# Editing an antibody against a bacterial cold-shock protein

A lone tryptophan, set among phenylalanines and charged side chains, marked the site on a bacterial cold-shock protein where an antibody Fv was modelled. All structures and binding changes were computed rather than measured, reflecting a prediction of each variant's interface.

Target sequence: MATGTVKWFNASKGFGFIASQDFPKDVFVHITAVKNAGLETLEEGQMVEFDAEPDRKDPSRTSAQNLKAI

Starting design: VH: EVQLVQSGAEVKKPGASVKVSCKASGYTLTKHLMHWVRQAPGQGLEWIGYINPRNGLATYRRKFQGRVTMTADTSTSTVYMELSSLRSEDTAVYYCARKLTQSSSDSFAYWGQGTLVTVSS VL: DVQVTQSPSSLSASVGDRVTITCRSSQSISDEYLKPLLSWYLHKPGKAPQLLIYEVSTRASGVPDRFSGSGSGTDFTLTISSLQPEDFATYYCQQSLDSPLTFGQGTKVEIK

Modelled complex:
């Protein structure tokens, strides 16, 4: 598992990004992963743990799965 | 209204350190990351990094890694940026900046007034 | 790192002129999920930068209609439809899709 800081999340658009020192690009997070973690949204500065996976729609990007608020 | 007020100008010799403060008002400091950006004379804007005031953790641009330290004091709603081992090329105006609340990007709507740091022998 | 490069570096114009500034990124900053995260700032000496446009084309609050942004992929444009006296300044583009955040080198708009 990796950790990161939520840079921004837009619940209306259904996604956001997590900054993590483990990855050169900001990690994509879809609202589905947020809801699967039992959360309605994420806030700027919120700390999260996550598993990194290649994004299905954009393979140049990492996506976050199995989120946990910390 | 959101305001960012920075400490005053500094003159330093090479090898010294400088610590610039940025006092935030009009919002809760821990709700937003605080970024630092500088502009050297005759140059463009250069991003330095940010601090998360919620937990005190910071992320620095690689070229500043090891020379910059950012801290936050939530009791005074103030963040600090300290730059050590100063060189003449560190002469610049240093800004704190905060993202527009409802932007999907790191688009800086709020800026401090800037702090001139001059490094000269 | 993604670099953004502005053109021109400076220009001279008169009040009322249409001004066009371009910003080119070293890599496409288009994304499957997002409009490009490209912003424009106005900067005057002795003042803090002012956000004009974010997400390519969205005007920040209080920014006059004469400012508009467009573009995609690697090529982006800021247009000032009718230059006003307060618009003489240096303009910067900025990308925030990839860390580190990067700014263009600036475009100085001067009175003719």
């Amino acid at each position: 598992m990796a950790t990161g800081t939520v840079k921004w999340f837009n619940a209306s658009k259904g996604f956001g990004f997590i900054a993590s020192q483990d990855f050169p690009k900001d990690v994509f997070v879809h609202i589905t992963a947020v809801k699967n973690a039992g959360l309605e949204t994420l806030e700027e500065g919120q700390m999260v743990e996550f598993d990194a996976e290649p994004d299905r729609k954009d393979p140049s990007r990492t996506s976050a799965q199995n989120l946990k608020a910390i | 209204e959101v305001q960012l007020v920075q400490s005053g100008a500094e003159v330093k010799k090479p090898g010294a350190s400088v610590k610039v403060s940025c006092k935030a008002s009009g919002y809760t400091l821990t709700k937003h990351l605080m970024h630092w950006v500088r502009q050297a004379p005759g140059q463009g804007l250069e991003w330095i990094g940010y601090i998360n005031p919620r937990n005190g953790l910071a992320t620095y641009r690689r070229k500043f890694q090891g020379r910059v330290t950012m801290t936050a004091d939530t009791s005074t709603s103030t963040v600090y940026m300290e730059l050590s081992s100063l060189r003449s090329e560190d002469t610049a105006v240093y800004y704190c900046a905060r993202k527009l609340t409802q932007s999907s990007s790191d688009s800086f709507a709020y800026w401090g007034q800037g702090t001139l740091v001059t490094v000269s022998s | 790192d993604v670099q953004v490069t502005q053109s021109p570096s400076s220009l001279s114009a008169s009040v009322g002129d249409r001004v066009t500034i371009t910003c080119r990124s070293s890599q496409s900053i288009s994304d499957e999920y997002l409009k490009p995260l490209l912003s424009w700032y106005l900067h005057k000496p002795g003042k803090a930068p002012q956000l004009l446009i974010y997400e390519v084309s969205t005007r920040a609050s209080g920014v006059p209609d004469r400012f508009s942004g467009s573009g995609s992929g690697t090529d982006f444009t800021l247009t000032i439809s009718s230059l006003q006296p307060e618009d003489f300044a240096t303009y910067y583009c900025q990308q925030s899709l990839d860390s580190p955040l990067t700014f263009g080198q600036g475009t100085k708009v001067e009175i003719k």

Numbering ran sequentially along each chain. Initially, CDR-H3 met target K7 and W8, all three heavy-chain loops converged around target E44, and CDR-L1 covered target F15, F17 and F28. Each variant was made from, and compared with, the best design so far, called the template.

## 1. Light-chain E32Y

Light-chain E32, in CDR-L1, rested against target K57. With tyrosine there, the antibody was predicted to bind better, and this variant became the template. The tyrosine kept that contact, while a shifted pose brought light-chain Y33 against target F17 and R61, suggesting an indirect benefit.

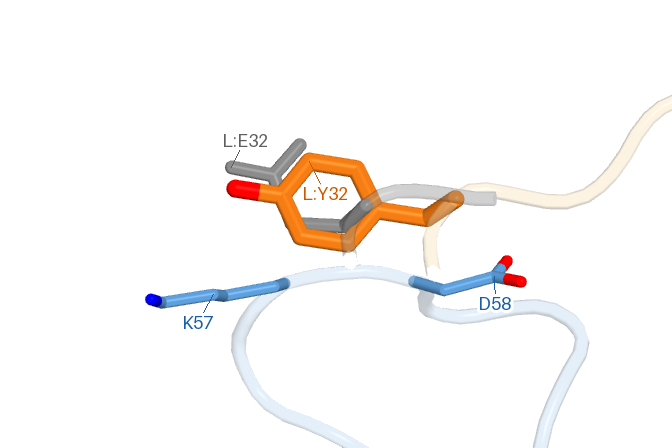
Light-chain E32Y beside target K57 and D58, with the old side chain gray, the new one orange and target residues blue. Only one of the repeated predictions is pictured each time, with dashes for its possible hydrogen bonds; the text goes by what most predictions agree on, which may be fewer bonds.

## 2. Light-chain L34D+S99Y

Light-chain L34 lay against target F17, and light-chain S99 shared a backbone hydrogen bond with target P24. The prediction was that these edits greatly weakened binding. No reliable pose emerged. A charge beside the aromatic patch may have been costly, but neither edit was tested alone.

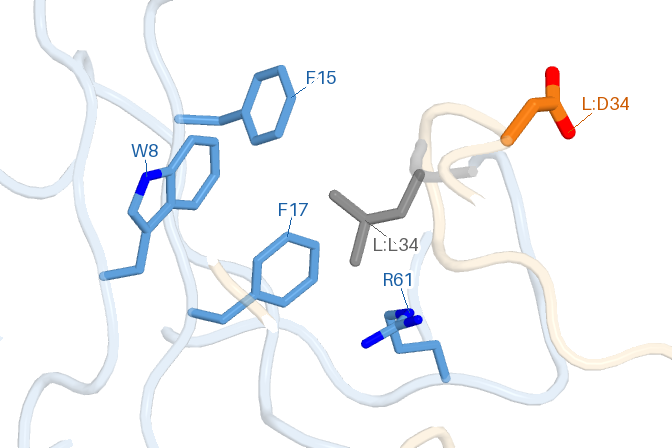
Light-chain L34D, laid onto the earlier pose, with target W8, F15, F17 and R61.

## 3. Heavy-chain N55D + light-chain Y32L

Heavy-chain N55, in CDR-H2, touched target M47, and light-chain Y32 touched target K57. The computed binding outlook was negative. Both replacements kept their partners, so the contacts left the decline unexplained.

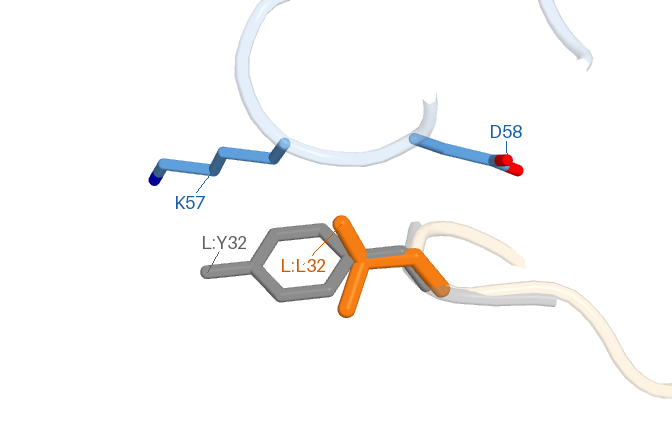
Light-chain Y32L near target K57 and D58.

## 4. Heavy-chain H32Y+S103I

Heavy-chain H32, in CDR-H1, hydrogen-bonded to target E44, while heavy-chain S103 grazed target K7 and W8. With both replaced, the antibody was expected to bind far worse. It could not be placed confidently, and either larger side chain might have crowded the interface.

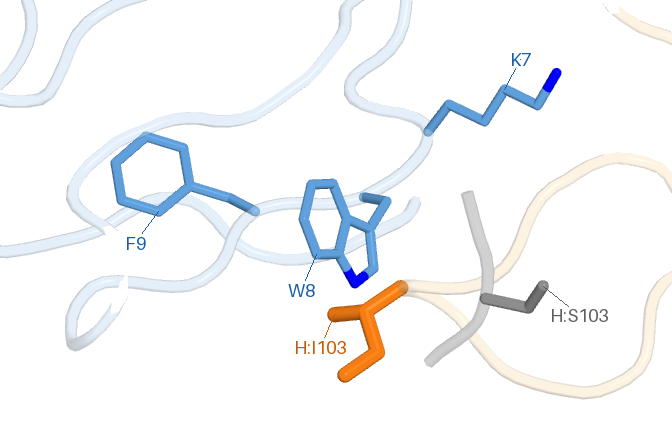
Heavy-chain S103I, laid onto the earlier pose, with target K7, W8 and F9.

## 5. Heavy-chain D106E + light-chain K35M

Heavy-chain D106, in CDR-H3, formed a salt bridge with target K7 near the like-charged target D26; light-chain K35 had no steady partner. The edits were predicted to strengthen binding, and both entered the template. Glutamate kept the bridge and packed against the lysine, while methionine reached target F15; either added contact could have helped. The pose shifted, and heavy-chain K99 lost its salt bridge to target E44.

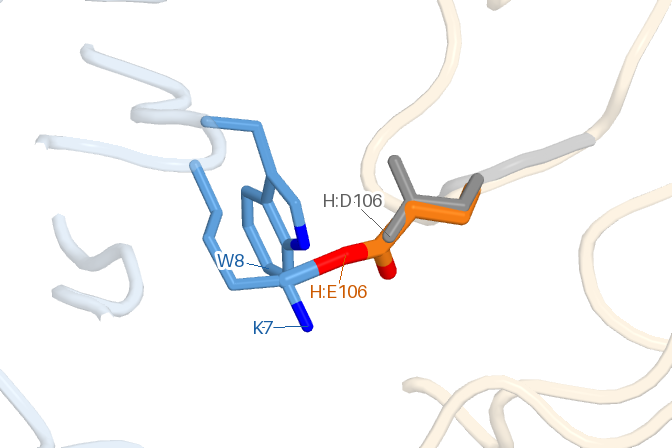
Heavy-chain D106E with target K7 and W8, the old binder laid onto the new pose.

## 6. Light-chain D98Q

Light-chain D98, in CDR-L3, touched target K25, hydrogen-bonded to the target D26 backbone and paired with target R61. The modelled outlook for binding was strongly negative. In a shifted pose, glutamine retained only the lysine contact. The short acid's bonds probably mattered, even though light-chain D31 took over the pairing with the arginine.

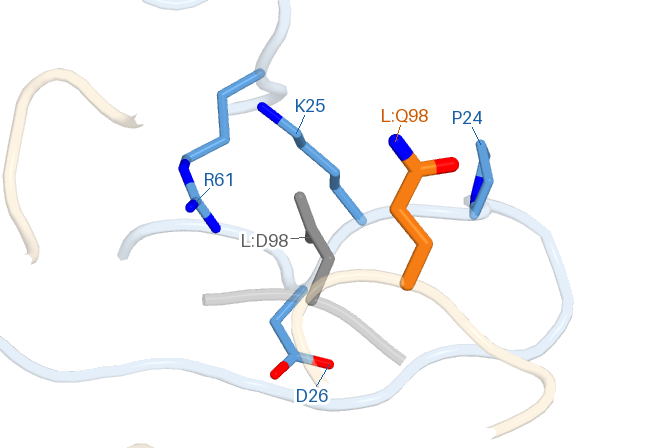
Light-chain D98Q among target P24, K25, D26 and R61.

## 7. Light-chain V56A

Light-chain V56, in CDR-L2, made no lasting target contact. With alanine, the antibody was predicted to bind about equally well, and the template stood. Alanine also lacked a partner, which probably explained the indifference.

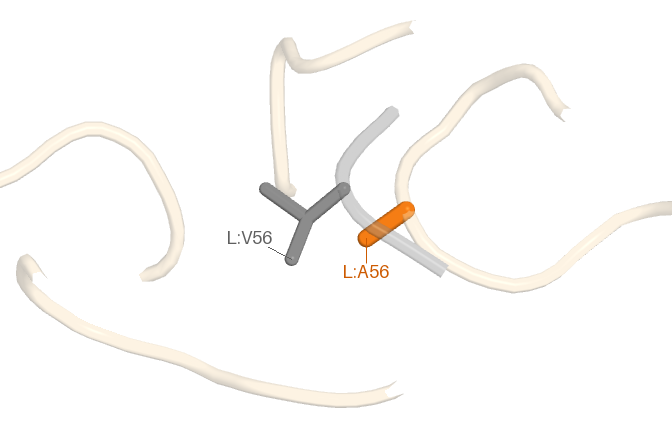
Light-chain V56A, with no target residue close enough to draw.

## 8. Heavy-chain K99R

Heavy-chain K99, in CDR-H3, leaned on target W8. The expectation for arginine was stronger binding, and the edit was carried forward. Arginine kept that contact while adding packing and a salt bridge with target E44. Its longer reach and broad charged tip apparently served both partners at once.

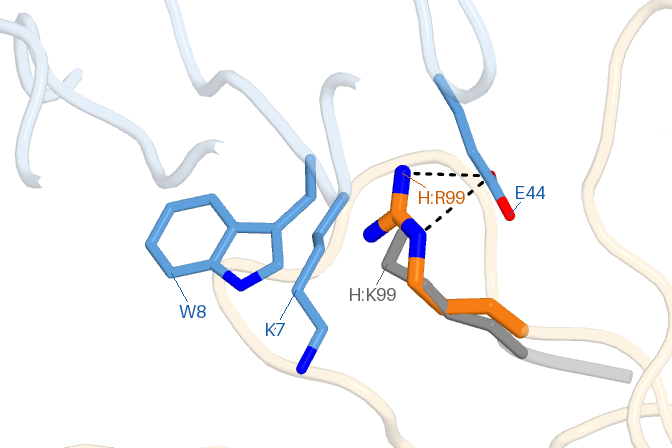
Heavy-chain K99R with target K7, W8 and E44.

## 9. Light-chain S99T

Light-chain S99, in CDR-L3, now only brushed target K7. Predicted binding prospects were poorer with threonine. It gained a hydrogen bond to that lysine, so the contacts did not account for the loss.

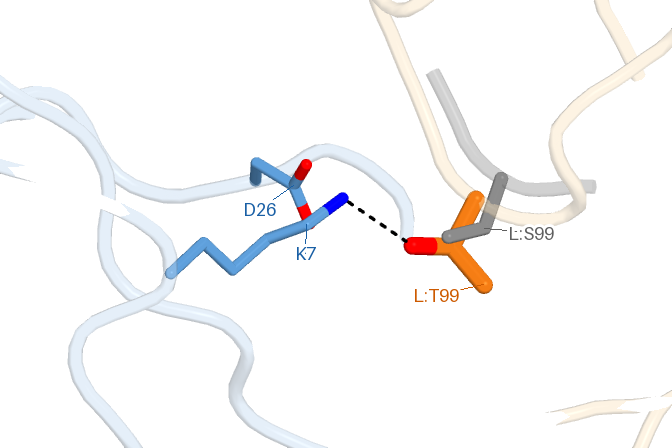
Light-chain S99T beside target K7 and D26.

## 10. Heavy-chain R99L

Heavy-chain R99 spanned target W8 and E44. Given leucine instead, the antibody was expected to bind far worse. Leucine still touched the glutamate but lost both the salt bridge and the tryptophan contact. Alongside the lysine comparison, this suggested a preference for a long, positive side chain.

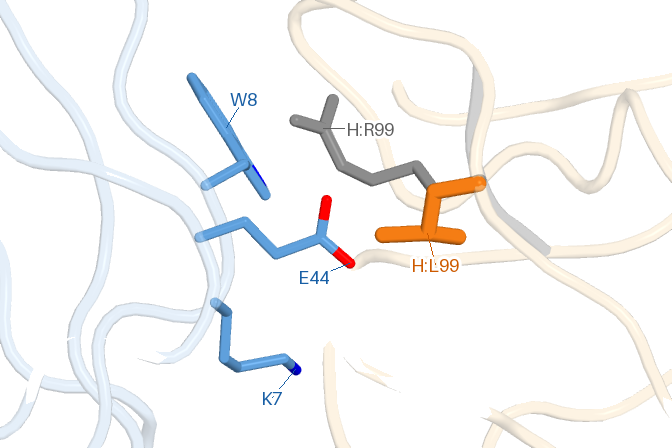
Heavy-chain R99L with target K7, W8 and E44.

## 11. Heavy-chain N52S+S104F

Heavy-chain N52 hydrogen-bonded to the target G45 backbone; heavy-chain S104 touched target W8 and hydrogen-bonded to target N10. The prediction was that the pair weakened binding. The new serine preserved the asparagine's contacts, while phenylalanine met target W8, N10 and K13 and bonded to the tryptophan through the backbone. Light-chain E55, however, lost its salt bridge to target K13, perhaps contributing to the decline.

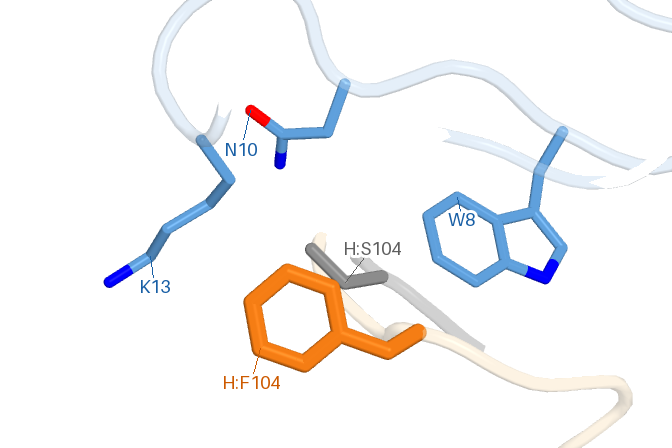
Heavy-chain S104F near target W8, N10 and K13.

## 12. Light-chain D31S+L37F

In CDR-L1, light-chain D31 had no steady contact by this stage, and light-chain L37 skimmed target W8. The computed binding outlook was positive, and both edits joined the template. Serine found no partner, whereas phenylalanine settled against target F17. Aromatic packing was a plausible cause, although the edits were not separated.

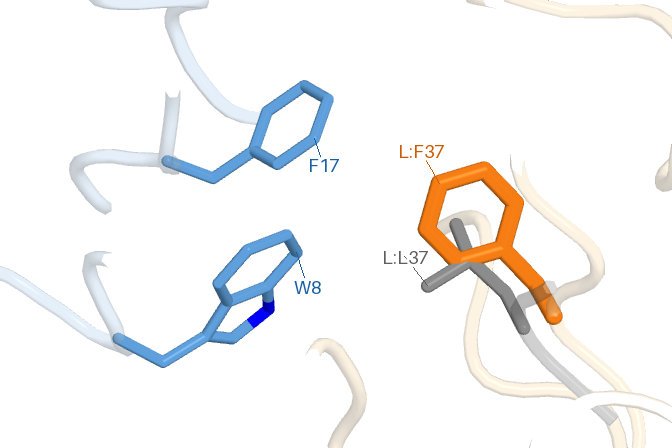
Light-chain L37F beside target W8 and F17.

## 13. Heavy-chain H32W + light-chain D98K

Heavy-chain H32 hydrogen-bonded to target E44, and light-chain D98 paired with target R61. Once both were changed, the antibody was predicted to bind far worse. Its placement was uncertain; the bulky tryptophan, repulsion between lysine and the target arginine, or both could have been responsible.

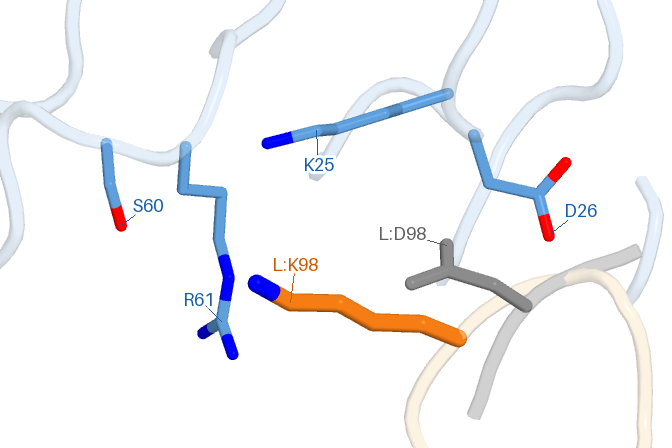
Light-chain D98K among target K25, D26, S60 and R61.

## 14. Light-chain I29L

Light-chain I29, in CDR-L1, lacked a stable target contact. The edit was expected to leave binding roughly unchanged and was not retained. Leucine likewise stayed off the target, and a new contact between light-chain F37 and target W8 brought no evident benefit.

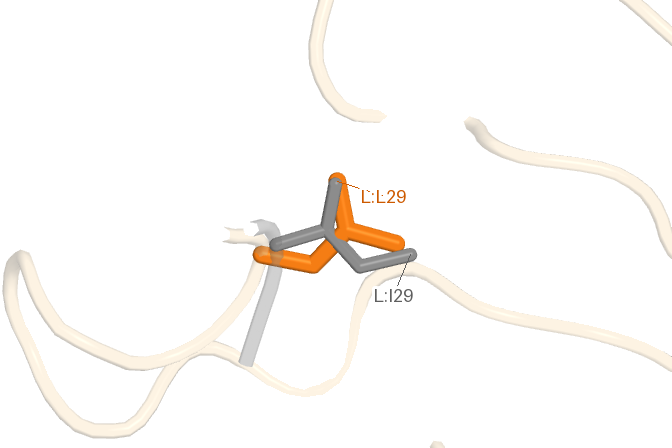
Light-chain I29L, with no target residue near enough to show.

## 15. Heavy-chain L33N + light-chain D98E

Heavy-chain L33 held target E44 through packing and a backbone hydrogen bond, while light-chain D98 engaged target K25 and R61. The predicted outlook was for much weaker binding. Asparagine preserved the leucine's contacts, but glutamate merely grazed target K25 and D26 and lost the salt bridge. Negative charge alone therefore seemed insufficient, though the heavy-chain edit may have contributed.

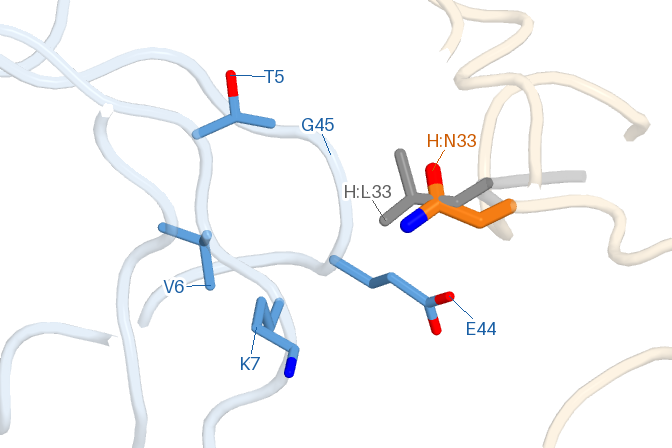
Heavy-chain L33N with target T5, V6, K7, E44 and G45.

## What the predictions favored

Variant 12 was best overall, with far better predicted binding than the starting design. It carried heavy-chain K99R+D106E and light-chain D31S+E32Y+K35M+L37F.

Final design: VH: EVQLVQSGAEVKKPGASVKVSCKASGYTLTKHLMHWVRQAPGQGLEWIGYINPRNGLATYRRKFQGRVTMTADTSTSTVYMELSSLRSEDTAVYYCARRLTQSSSESFAYWGQGTLVTVSS VL: DVQVTQSPSSLSASVGDRVTITCRSSQSISSYYLMPFLSWYLHKPGKAPQLLIYEVSTRASGVPDRFSGSGSGTDFTLTISSLQPEDFATYYCQQSLDSPLTFGQGTKVEIK

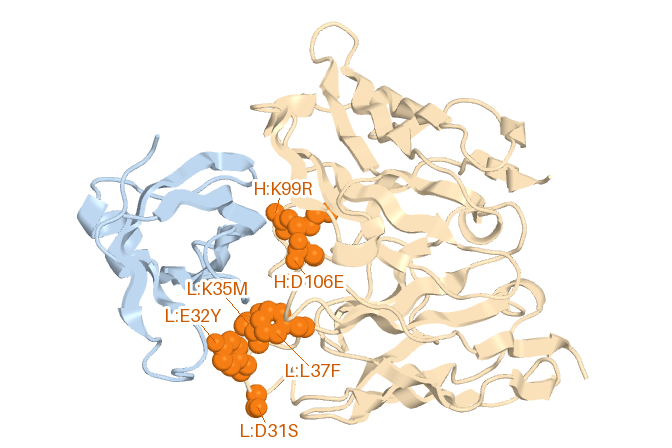
The final complex, with the target pale blue, the binder pale orange and side chains differing from the start as orange spheres.

The predictions favored a hydrophobic center ringed by matched charges. Light-chain Y33, M35 and F37 covered the target's F15, F17 and F28, with tyrosine preferred over glutamate at light-chain position 32. Heavy-chain K31 and R54 paired with target E43, heavy-chain E106 with target K7, and light-chain E55 with target K13.

Single edits most clearly supported arginine at heavy-chain position 99, spanning target W8 and E44, and aspartate at light-chain position 98, facing target R61. The predictions argued against neutralizing either, and against threonine at light-chain position 99. Less certainly, because the edits were paired, they disfavored added bulk at heavy-chain positions 32, 103 and 104, and an acid at light-chain position 34 beside the target's aromatic patch.